# Tuning a nanobody against a DUF559 protein

The target is a DUF559 domain-containing protein from Parviterribacteraceae bacterium J379.

Target sequence: MPAGAGIARLRQYTRRYAHLPMGRTKSDAEALGLAVLDGVGIRIPSVNIKVAGEEADYVWHDARWIVEIDSRRWHHPAEDARKTAVWEHAGWTVRRVLSDDVYDRPHRLLAAIPPHLHQ

Starting nanobody, numbered sequentially along the chain: QVQLQESGGGLVQAGESLRLSCAASGGTSGIVLMGWFRQAPGKEREFVASIIRSGITKYAMDFVKGRFTISRDNSKNTLYLQMNSLKPEDTAVYYCAAVVLLLVGGEPVLEKYWGQGTQVTVSS

Folding the sequences together gives this model.
Amino acid sequence: MPAGAGIARLRQYTRRYAHLPMGRTKSDAEALGLAVLDGVGIRIPSVNIKVAGEEADYVWHDARWIVEIDSRRWHHPAEDARKTAVWEHAGWTVRRVLSDDVYDRPHRLLAAIPPHLHQ
Amino acid sequence: QVQLQESGGGLVQAGESLRLSCAASGGTSGIVLMGWFRQAPGKEREFVASIIRSGITKYAMDFVKGRFTISRDNSKNTLYLQMNSLKPEDTAVYYCAAVVLLLVGGEPVLEKYWGQGTQVTVSS
Repeated sequence: MPAGAGIARLRQYTRRYAHLPMGRTKSDAEALGLAVLDGVGIRIPSVNIKVAGEEADYVWHDARWIVEIDSRRWHHPAEDARKTAVWEHAGWTVRRVLSDDVYDRPHRLLAAIPPHLHQ
Repeated sequence: QVQLQESGGGLVQAGESLRLSCAASGGTSGIVLMGWFRQAPGKEREFVASIIRSGITKYAMDFVKGRFTISRDNSKNTLYLQMNSLKPEDTAVYYCAAVVLLLVGGEPVLEKYWGQGTQVTVSS
């Protein structure tokens, strides 16, 4: 497979037409994200647990790292910023990934996890 | 290419159980997620349950209320849905689905496959 150029064309052809087996809800994107992480061999995070009093989507405790799967349809910028501030004040790294990107651009999820887990 | 073949549907009375099966064949080594969906007449297809390669399961929230169990037999490449205490509102075509993760030029790409569906009809 040619690098770069082949991927761009494949993404265009499959992006909107490739219906995944799940709806495109936040909850479905979270499950698909776990499948992506598991499929490439990344250690599965803790899921939907409280950190500093706020529920986080993906948590790697040892790395003090949170990944949030955000829905474009149900985003709340002020509430998202408040939760991020709470976690960062408590010493956590927080990354946010759009739920649509889990479906369409899963590399963005892989770019958001703790860097040392790529080994 | 993954091919999915469902079986186990049929007509049952309310309160009875059914076990759906989905046999996967073809290029199955890249499957990272399998799941069940259903579509009742006049409704959109809705998620029922999924299982990832490592065995973590997810269920549609309250409407299945612990009556359904998803499982997978990796040695047979077969997905199951055990449906207990069936109700008329569970009447639907049930679809098996699989997600394959490919690396295209080092980049992850997801492709999905659907089975043809199996009819489950629950009469009162």

All structures and binding effects here are predicted by computer, not measured at the bench.

## Round 1: L to T at position 33, L to V at position 101

Which binds more strongly, this variant or the starting design, our first baseline?

Prediction: the baseline, by far. Binder L33, in CDR1, rests against the target's helical L32 and A35, while binder L101, in CDR3, covers target G39. The variant has no reliable pose, so its contacts are unknown. Shorter side chains, one of them polar, may leave this helix poorly covered.

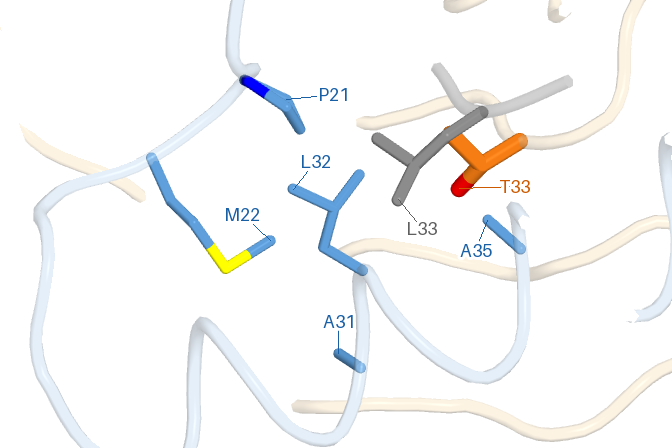
L to T at binder position 33 near target L32 and A35, with the old side chain gray, the new orange and target residues blue. Only one of the repeated predictions is pictured each time, with dashes for its possible hydrogen bonds; the text follows the consensus of the predictions, so the two can differ.

## Round 2: L to S at position 101, K to R at position 112

Do these swaps strengthen or weaken binding?

Prediction: they weaken it sharply. Binder K112, in CDR3, lies along target H19, L20 and P21 and hydrogen-bonds to the H19 backbone. No dependable pose emerges. Arginine keeps the charge, so shortening binder L101 is again a suspect, though neither swap is tested alone.

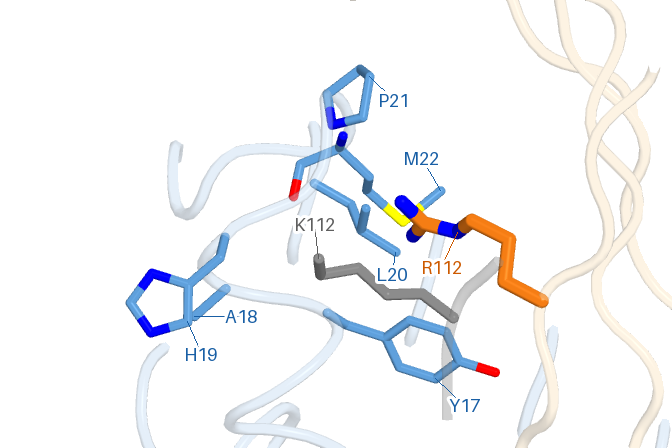
K to R at binder position 112 near target H19, L20 and P21.

## Round 3: I to L at position 52, S to T at position 54

Is this variant a weaker or stronger partner?

Prediction: weaker. In CDR2, binder I52 fits against target L34, A35 and D38, and binder S54 hydrogen-bonds to D38 through backbone and side chain. Both swaps are conservative, yet the pose becomes uncertain, suggesting that exact shape matters here.

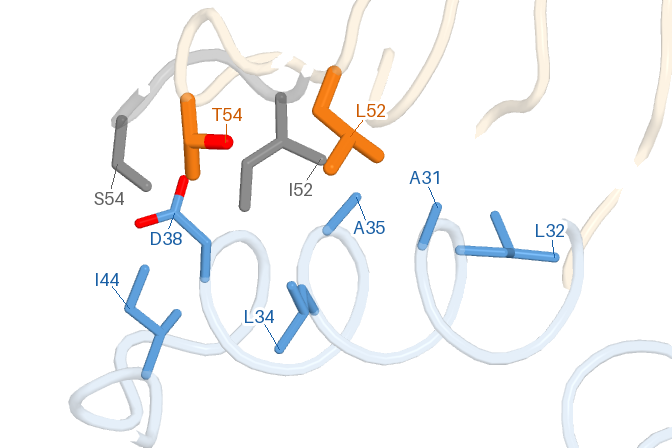
I to L at binder position 52 and S to T at 54, near target L34, A35 and D38.

## Round 4: P to R at position 108, L to P at position 110

True or false: these CDR3 swaps favor binding.

Prediction: false; they strongly disfavor it. Binder P108 meets target P106, H107 and L110, while the binder's own L110 nestles among target L32, V36 and P106. The variant finds no convincing pose. Arginine brings charge to a largely nonpolar patch, and proline shortens and stiffens position 110; either could be responsible.

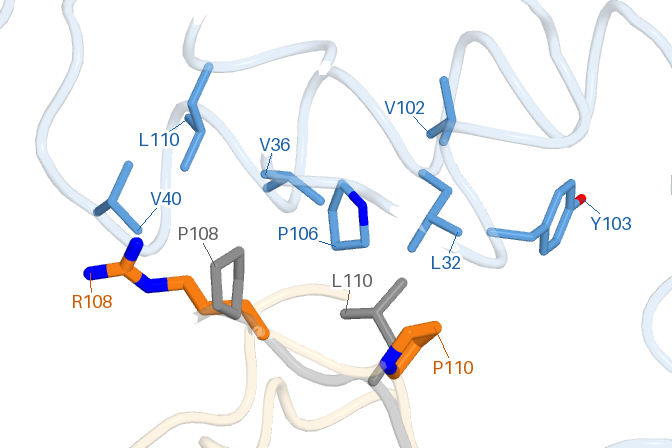
P to R at binder position 108 and L to P at 110, near target L32, V36 and P106.

## Round 5: V to I at position 32, I to R at position 52

Does the variant or the baseline hold the target more tightly?

Prediction: the baseline, by a wide margin. Binder V32, in CDR1, sits on target A35 and G39. The variant cannot be placed reliably. Despite the nearby acidic target D38, a long, charged arginine may fit poorly where binder I52 lay against the helix.

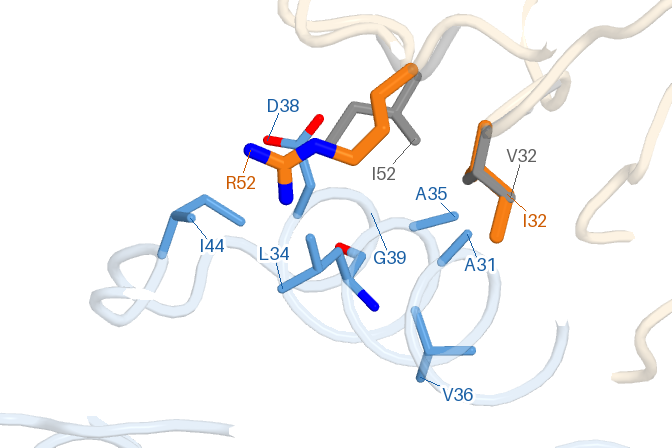
V to I at binder position 32 and I to R at 52, overlaid on the earlier pose near target A35, D38 and G39.

## Round 6: I to V at position 52, R to N at position 53

Is binding expected to rise or fall?

Prediction: it falls steeply. Binder R53 only grazes target D38 and G39, and the variant's pose is unresolved. Valine offers less packing surface than isoleucine, while asparagine removes a positive charge near D38. Either loss might matter.

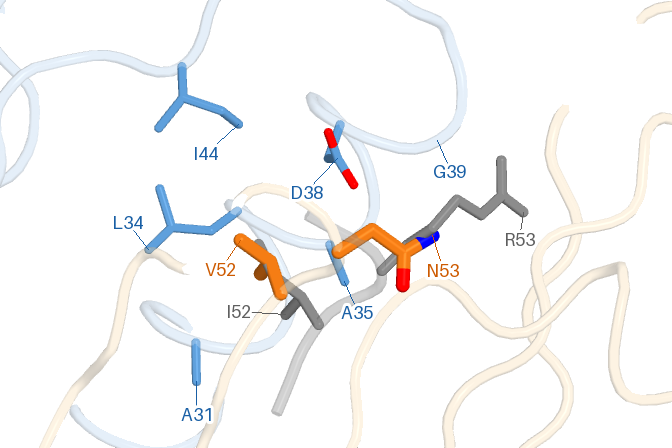
I to V at binder position 52 and R to N at 53, near target A35, D38 and G39.

## Round 7: L to I at position 33, G to N at position 105

Do these swaps make a stronger or weaker partner?

Prediction: a weaker one, again without a trustworthy pose. Isoleucine branches nearer the backbone than leucine and may fit target L32 and A35 less well. Binder G105 has no lasting target contact, but replacing it could restrict CDR3's shape.

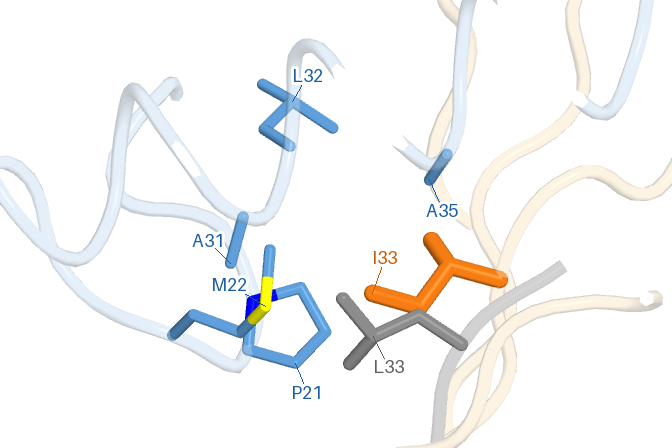
L to I at binder position 33 near target L32 and A35.

## Round 8: E to P at position 107, P to L at position 108

True or false: moving the proline and adding leucine helps binding.

Prediction: true, and this becomes the baseline. Binder position 107 just brushes target H107 before and after. Binder L108 keeps proline's contact with target L110 but gives up those with P106 and H107. As the pose shifts, binder L110 gains target Y103. The benefit may come from reseating CDR3 against these nonpolar residues.

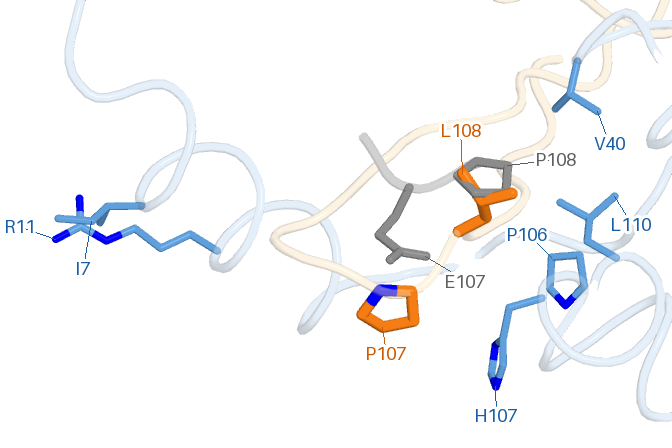
E to P at binder position 107 and P to L at 108, near target P106, H107 and L110.

## Round 9: K to R at position 58, K to L at position 112

Which binds better, the new baseline or this variant?

Prediction: the variant, so both swaps carry forward. Binder K58, in CDR2, hydrogen-bonds to target S27 and forms a salt bridge with D28. Arginine keeps the bridge and lies against D28 and A31, without the S27 bonds in this model. Binder L112 trades lysine's packing against target L20 and P21 for light touches on T14, Y17, H19 and L20. The pose moves, and binder R53 loses a hydrogen bond to the target G39 backbone. These contacts do not clearly explain the gain.

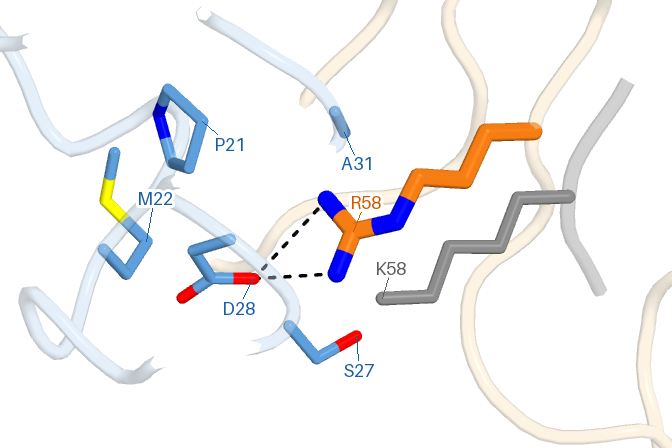
K to R at binder position 58 near target S27, D28 and A31.

## Round 10: P to E at position 107, E to Y at position 111

Does this pair tighten or loosen binding?

Prediction: it tightens binding, and the baseline takes both swaps. Binder position 107 returns to glutamate, with neither residue steadily touching the target. Binder E111 forms a salt bridge with target R11, whereas tyrosine leans on target L10 in a shifted pose. Covering that leucine may be worth more than the charge pair.

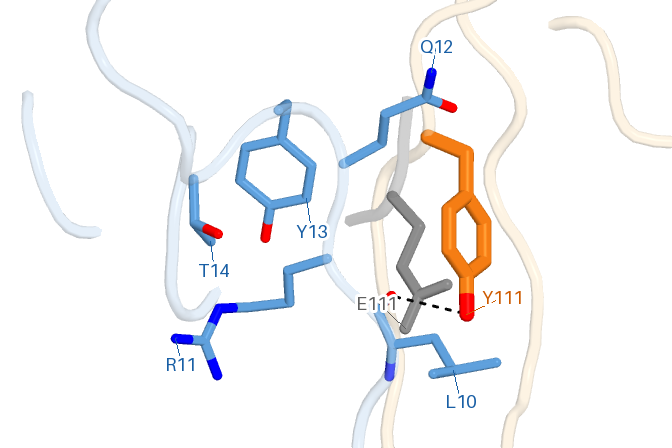
E to Y at binder position 111 near target L10 and R11.

## Round 11: S to D at position 54, L to R at position 110

Is the resulting nanobody a weaker or stronger partner?

Prediction: much weaker, with no settled pose. Aspartate puts a negative charge where binder S54 bonds to the acidic target D38. Arginine puts a positive one where binder L110 meets target L32, V36, Y103 and P106. Both are plausible mismatches.

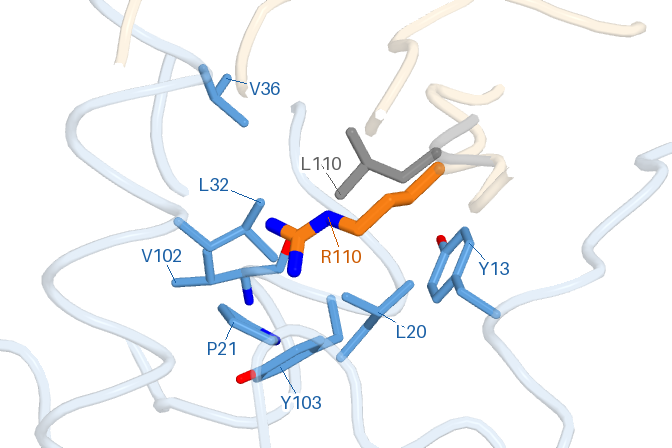
L to R at binder position 110, overlaid on the earlier pose near target L32, V36 and Y103.

## Round 12: R to L at position 58, L to Y at position 108

True or false: these swaps improve binding.

Prediction: false; they reduce it. In the baseline, binder R58 hydrogen-bonds to target S27 and pairs with D28. Leucine can do neither and only skims target M22 and A31. As the pose shifts, binder Y108 reaches target V40, P106 and L110, where leucine touched H107. That broader contact apparently fails to offset the lost polar interactions.

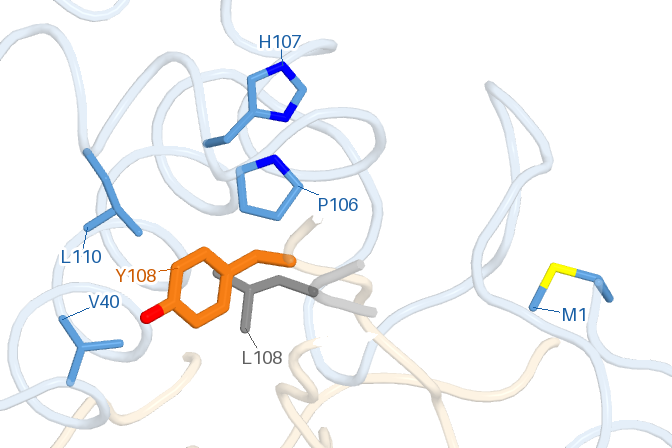
L to Y at binder position 108 near target V40, P106, H107 and L110.

## Round 13: V to I at position 32, V to A at position 100

Which is the tighter binder, baseline or variant?

Prediction: neither; they look about equal, and the baseline stays. Binder I32 keeps target A35 and G39 and adds V36, which binder L110 loses as the pose adjusts. Binder position 100 makes no steady contact either way. Tolerance of I32 here points toward R52 as round 5's problem, although the baseline has since changed.

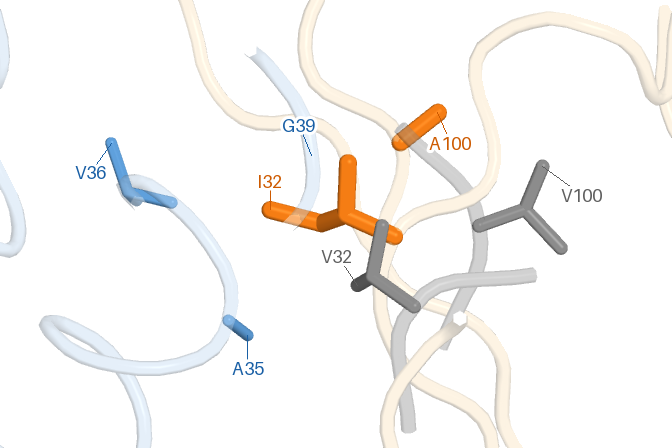
V to I at binder position 32 and V to A at 100, with target A35, V36 and G39.

## Round 14: L to W at position 110, Y to F at position 111

Is binding expected to strengthen or weaken?

Prediction: it weakens greatly. Binder W110 gives up leucine's packing against target L32, V36, Y103 and P106, instead touching L20 and hydrogen-bonding to the Y103 backbone. Binder F111 loses tyrosine's hold on target L10, though binder L101 picks up target V36. Tryptophan may be too bulky for leucine's site, displacing the loop.

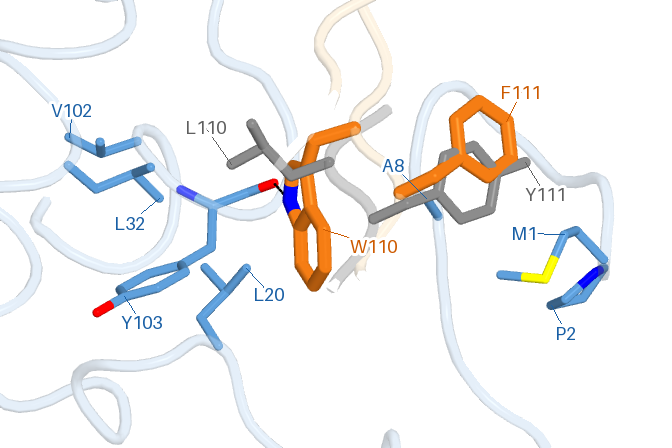
L to W at binder position 110 and Y to F at 111, with target L20, L32 and Y103.

## Round 15: G to S at position 30, V to A at position 100

Is this a stronger or weaker partner?

Prediction: apparently neither, so the baseline stands. Neither position contacts the target steadily, before or after. A shift in pose brings binder F47 against target P21 and binder Y111 against target R9, without evident benefit.

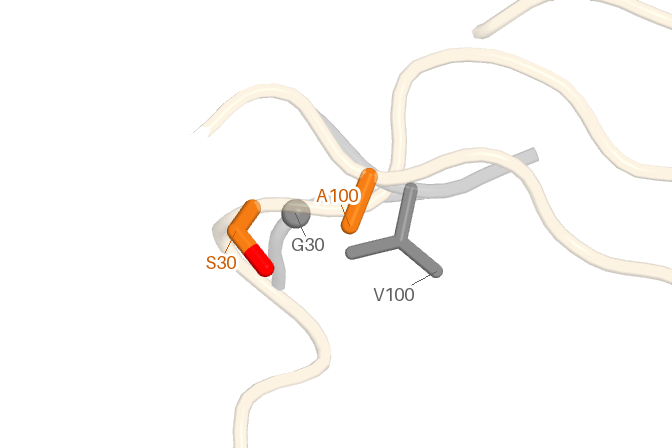
G to S at binder position 30 and V to A at 100, with no target residue near enough to draw.

## What the target wants

The best design comes from round 10 and is predicted to bind far better than the start, with a confidently modelled interface. It carries K to R at position 58, P to L at 108, E to Y at 111 and K to L at 112.

Final sequence: QVQLQESGGGLVQAGESLRLSCAASGGTSGIVLMGWFRQAPGKEREFVASIIRSGITRYAMDFVKGRFTISRDNSKNTLYLQMNSLKPEDTAVYYCAAVVLLLVGGELVLYLYWGQGTQVTVSS

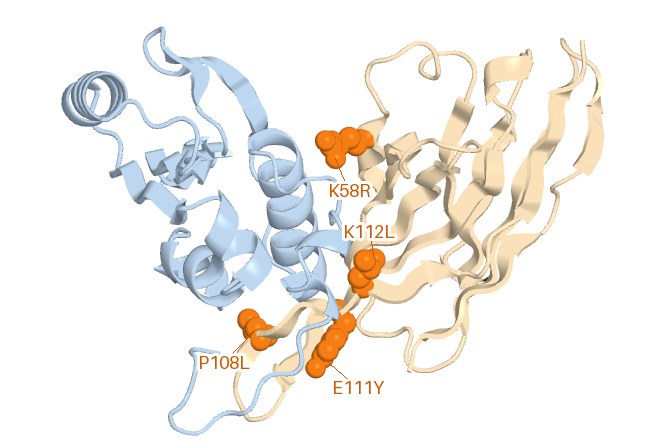
The final complex, with the target pale blue, the binder pale orange and side chains that differ from the start as orange spheres.

The predictions favor closely fitted aliphatic side chains along the target helix from L32 to G39: binder V32 (or isoleucine), L33 and I52. They also favor leucine at binder 110, among target L32, V36, Y103 and P106. Around this core, binder L108 meets target H107, binder Y111 covers target L10, and binder F37, V99 and L112 gather at target L20.

The target's acidic residues appear to want complementary partners: a small hydrogen-bonding serine at binder 54 for D38, and a positive side chain at binder 58 for D28.

The predictions discourage charge at binder 52 or 110, proline or tryptophan at 110, aspartate at 54, and shortening L101. Because every round pairs two swaps, these preferences for individual positions remain inferences.